# Nanobody substitutions against a Geminocystis DUF5331 protein

The target was a DUF5331 domain-containing protein from Geminocystis.

Target sequence: MEEFEEFKAQLKEKWLNYYQVNLSCLEKNKLQILQCEFPVNNVNTGAKEYQIRPIDSIILSIIISFDQKTKDYIQFLSMATNDTYRIVELLGLNFDPKIELEKRKEERAKNQLIEPPSPLDEFRNKNF

Starting nanobody, numbered sequentially along the chain: QVQLQESGGGLVQAGGSLRVSCAASGRTSGIKAIAWFRQAPGKEREFLAAMVLDELTDYGDSVRGRFTISRDYAKNSVDLQLDGLRPEDTAVYYCAALTKPLNPSIPGNYDYWGQGTQVTVSS

Every structure and every effect on binding described here came from computation, and none was measured in an experiment.

## CDR1 and the target's N-terminal end

The first variant combined S29→T and A33→T in CDR1. S29 had rested against target E2 and formed a backbone-to-backbone hydrogen bond with E3, while A33 had no lasting contact with the target. Computed binding went down sharply, and the starting design remained the reference. The variant could not be placed on the target with confidence, leaving no new contacts to interpret. Threonine's branched side chain may have disturbed the loop, but neither substitution was tested alone.

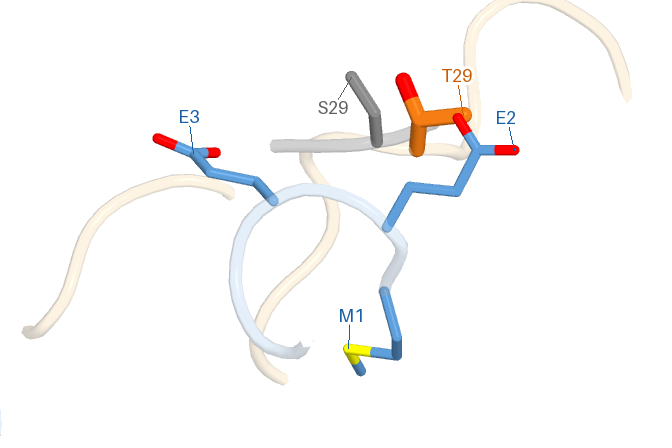
S29→T is shown near target M1, E2 and E3, with the old side chain in gray, the new one in orange and target residues in blue. Here and below, any dashes link polar atoms that lie close in one sampled model; the discussion ignores those that don't recur across predictions.

K32→L replaced a CDR1 lysine that formed a salt bridge with target E3 and lay against Y73 and F76. This variant was a better predicted binder and became the reference. Leucine kept both aromatic contacts without the salt bridge, which suggested that a nonpolar side chain suited these rings better than a charged one. Elsewhere, binder V52, P101 and N103 gained contacts with target A80, Y73 and M79, respectively. Binder S29 lost its hydrogen bond, L53 its contact with target F76, and D54 its contact with target M1.

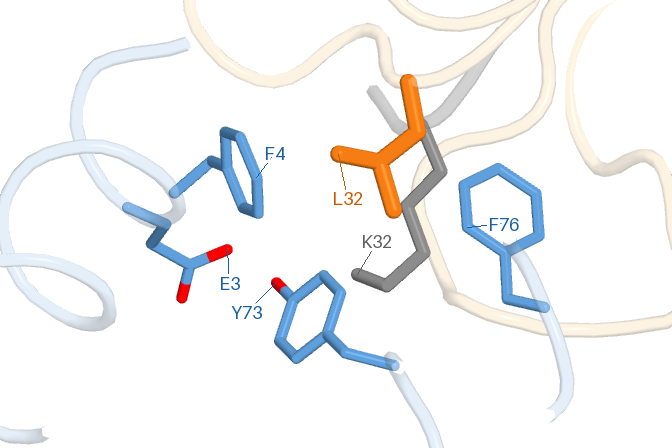
K32→L is shown with target E3, F4, Y73 and F76.

## The helical face opposite CDR3 and CDR2

In CDR3, P101→F changed a proline that touched target D72, Y73 and F76. Computed binding went up, and F101 was carried forward with L32. Phenylalanine met the same three residues, probably offering the two target rings a broader surface. Binder L53 also picked up target Y73 and D54 regained M1, while binder V52 and P104 drew away from target A80 and M79, respectively.

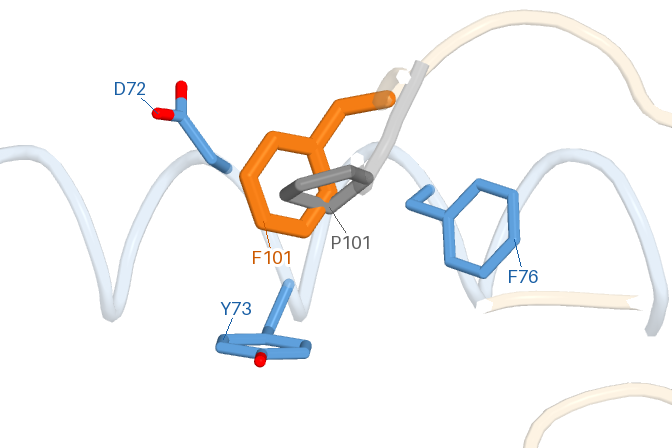
P101→F is shown with target D72, Y73 and F76.

E55→W, in CDR2, replaced a glutamate that paired with target R86 in a salt bridge and touched L90. The variant was predicted to bind more weakly and was dropped. Tryptophan still reached L90 but could not form the salt bridge, and binder P104 lost a contact with target F76. The added nonpolar bulk apparently did not make up for the missing charge pair.

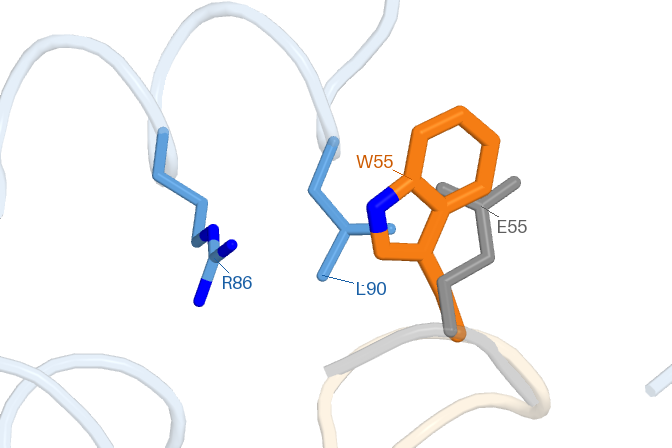
E55→W is shown with target R86 and L90.

## The rim of the interface

D54→N altered a CDR2 aspartate whose only partner was target M1. Computed binding was essentially unchanged, so the reference stayed. The similarly shaped asparagine kept that contact, implying that the negative charge mattered little here.

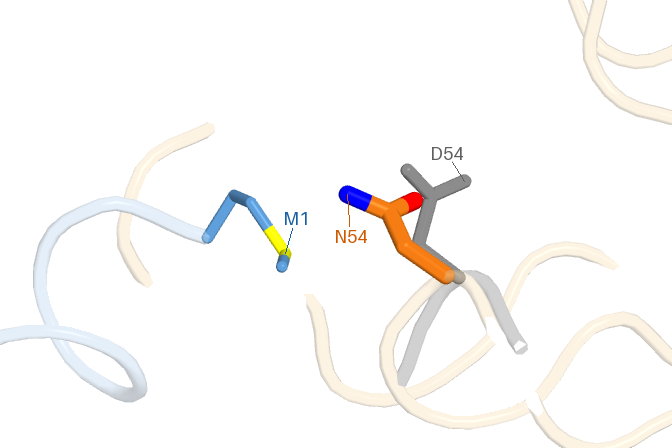
D54→N is shown beside target M1.

Another variant paired D54→N with I106→T. In the reference, D54 touched target M1, and I106 in CDR3 made no consistent target contact. Predicted binding again held about level, and neither substitution was kept. N54 still met M1 and T106 stayed clear of the target, which probably explained why a more polar residue was tolerated there.

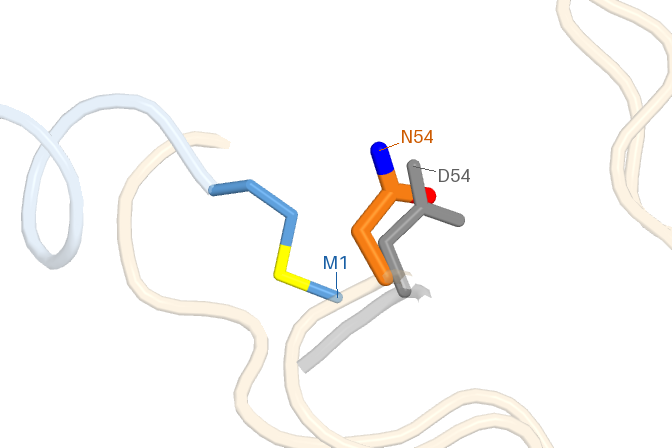
D54→N, from the variant that also carried I106→T, is shown beside target M1.

L102→Y changed a CDR3 leucine that only grazed target F76 and M79. The variant was predicted to bind about as well as the reference and was not adopted. Tyrosine brushed the same residues just as lightly, so its ring seemed to find little extra surface to cover.

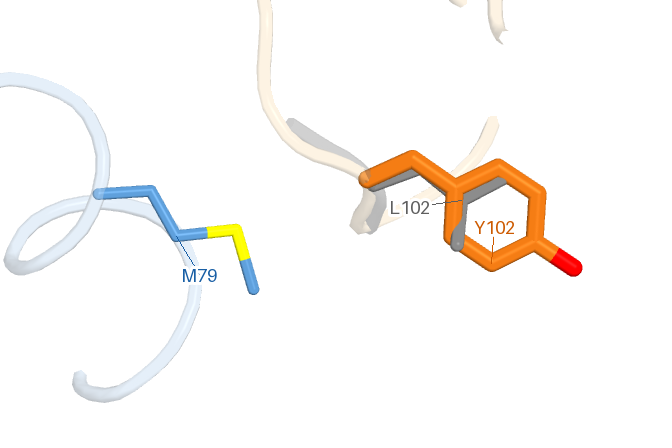
L102→Y is shown near target M79.

T99→V exchanged a hydroxyl for a methyl group at a CDR3 position without a regular target partner. It made no appreciable difference to computed binding, and the reference was retained. Valine did not engage the target either, and its resemblance to threonine in shape likely left the loop undisturbed.

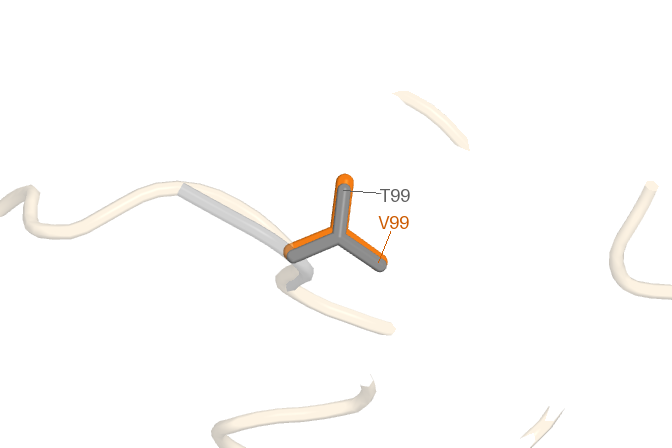
T99→V is shown, with no target residue close enough to be drawn.

## CDR2 from position 53 to 58

L53→F enlarged a leucine nestled among target F4, Y73, F76 and L77. The result was a much poorer predicted binder, and L53 stayed. Phenylalanine touched the same four residues, while binder P104 lost target F76. The contacts alone did not account for so large a drop, but a rigid ring may have fitted poorly in a space that accommodated leucine.

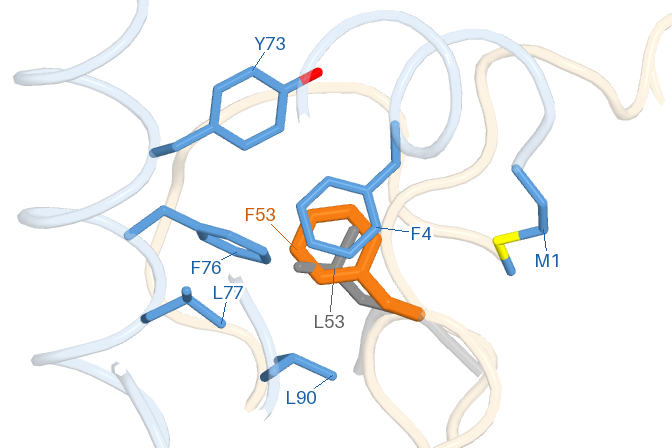
L53→F is shown with target M1, F4, Y73, F76, L77 and L90.

D54→F and L56→K were introduced together. D54 had touched target M1, and L56 had lain across A80, T81 and L90. Computed binding fell steeply, and the pair was discarded. F54 kept M1, but K56 retained only T81, and binder P104 again lost target F76. A positive charge on this mostly nonpolar patch, near target R86, was a plausible cause, although an effect of F54 could not be excluded.

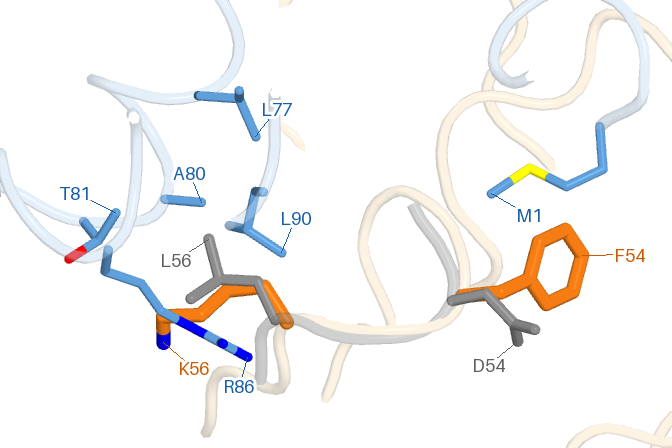
L56→K and D54→F are shown with target M1, L77, A80, T81, R86 and L90.

T57→A and D58→V changed a threonine with no persistent target contact and an aspartate that just skimmed target A80. The variant was predicted to bind more tightly and became the reference, adding both substitutions to L32 and F101. V58 settled against A80, which binder L56 gave up, while A57 remained out of contact. Valine was a natural partner for alanine's methyl group, but the gain could be assigned only to the pair.

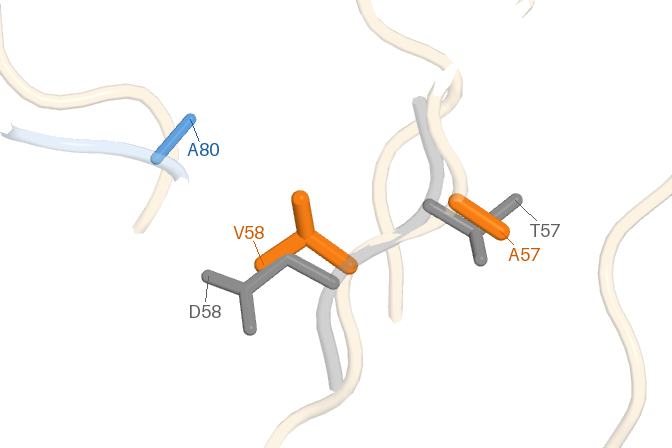
D58→V and T57→A are shown with target A80.

## Around target F76

F101→V shortened the binder side chain that covered target D72, Y73 and F76. Predicted binding was far weaker, so F101 was retained. Valine kept D72 and F76 but missed Y73, and binder L53 also lost Y73. Poorer coverage of that tyrosine likely contributed.

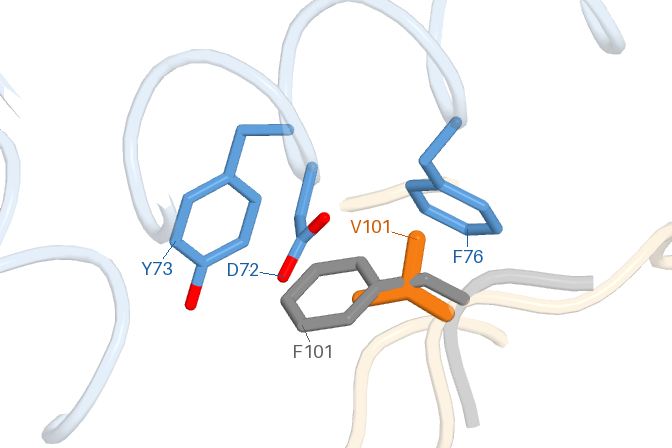
F101→V is shown with target D72, Y73 and F76.

F101→G removed the same side chain entirely from its place against target D72, Y73 and F76. Computed binding went down, and the reference stood. Glycine made only glancing contact with F76 and M79. Binder L32 lost target Y73, while binder P104 gained target M79. The predicted loss was smaller than with valine, so size alone could not explain the results. Glycine's flexibility may have let the loop adjust where branched valine could not.

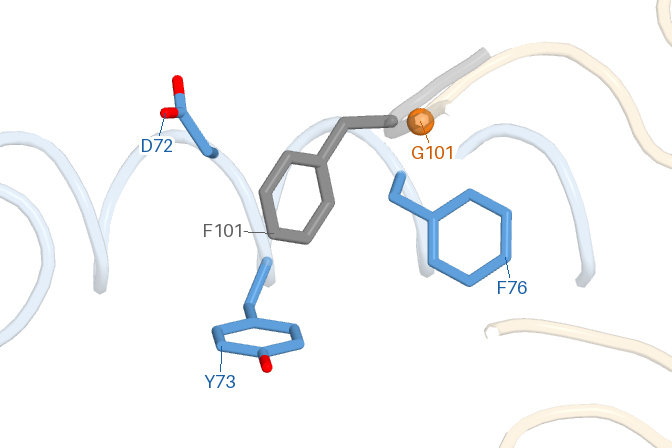
F101→G is shown with target D72, Y73 and F76.

V52→T and L98→Q put polar groups at two binder positions that both leaned on target F76. This made a far poorer predicted binder, which was set aside. No reliable bound arrangement emerged. Polar groups may have been costly to bury against the ring, but the two effects could not be separated.

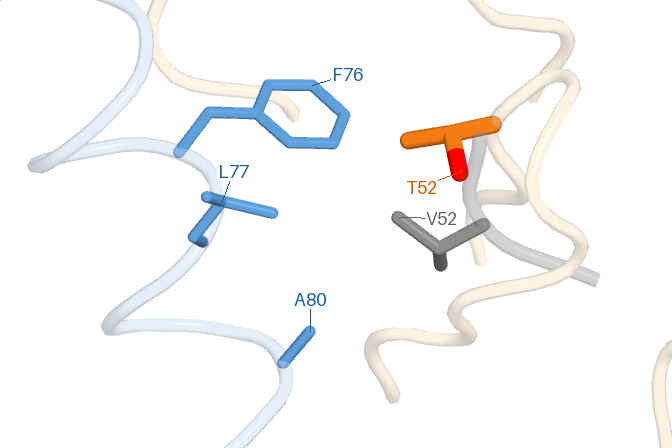
V52→T, from the variant that also carried L98→Q, is shown with target F76, L77 and A80.

V52→E was combined with F101→M, changing a valine that touched target F76 and the phenylalanine that spanned D72, Y73 and F76. The variant was predicted to bind more weakly, and the reference was kept. Both new residues held their predecessors' contacts, and binder S29 gained target E2. However, binder L32 and L53 both lost target Y73, and binder L56 lost target T81. A charge beside F76, the missing ring at 101, or both may have loosened the surrounding packing.

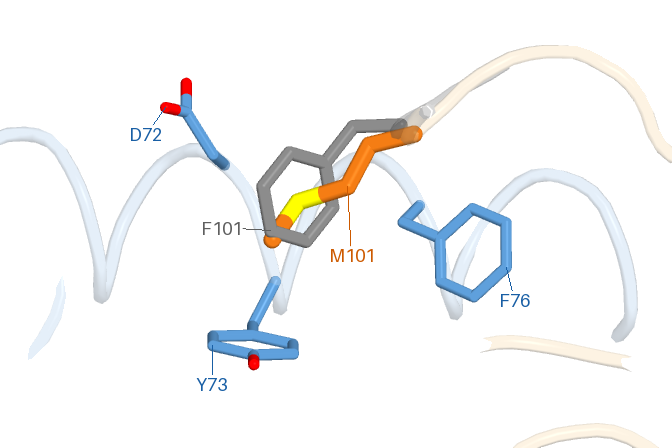
F101→M, from the variant that also carried V52→E, is shown with target D72, Y73 and F76.

## The resulting interface

The best design carried K32→L, T57→A, D58→V and P101→F. It was a far better predicted binder than the starting nanobody, and its interface was modelled with confidence.

Best design: QVQLQESGGGLVQAGGSLRVSCAASGRTSGILAIAWFRQAPGKEREFLAAMVLDELAVYGDSVRGRFTISRDYAKNSVDLQLDGLRPEDTAVYYCAALTKFLNPSIPGNYDYWGQGTQVTVSS

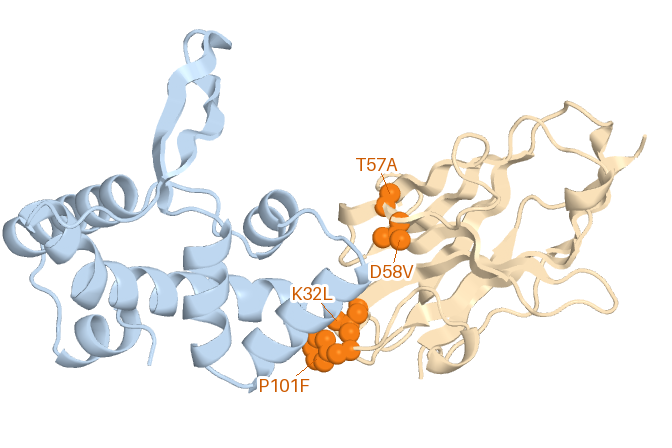
The whole final complex is shown with the target in pale blue, the binder in pale orange and the side chains that differ from the start as orange spheres.

The predictions favored nonpolar coverage of the target's helical face around Y73 and F76. On the binder, that meant leucine over lysine at 32, phenylalanine at 101, and leucine over phenylalanine at 53, against target F4, Y73 and L77. V52 and L98 completed the cover of target F76, although they were changed only in combinations.

Beside that core, the predictions favored binder L56 against target T81 and L90, and V58 against target A80, together with A57. They also favored glutamate over tryptophan at 55, though in the best model its link to target R86 was a backbone hydrogen bond rather than the earlier salt bridge. Binder S29 again made its backbone hydrogen bond with target E3. The substitutions N54, V99, Y102 and T106 offered no predicted advantage.

By these predictions, the things to avoid were extra bulk at 53 and loss of the ring at 101. Evidence from paired substitutions also argued against polar or charged residues facing target F76, lysine at 56 with phenylalanine at 54, and threonines at both 29 and 33.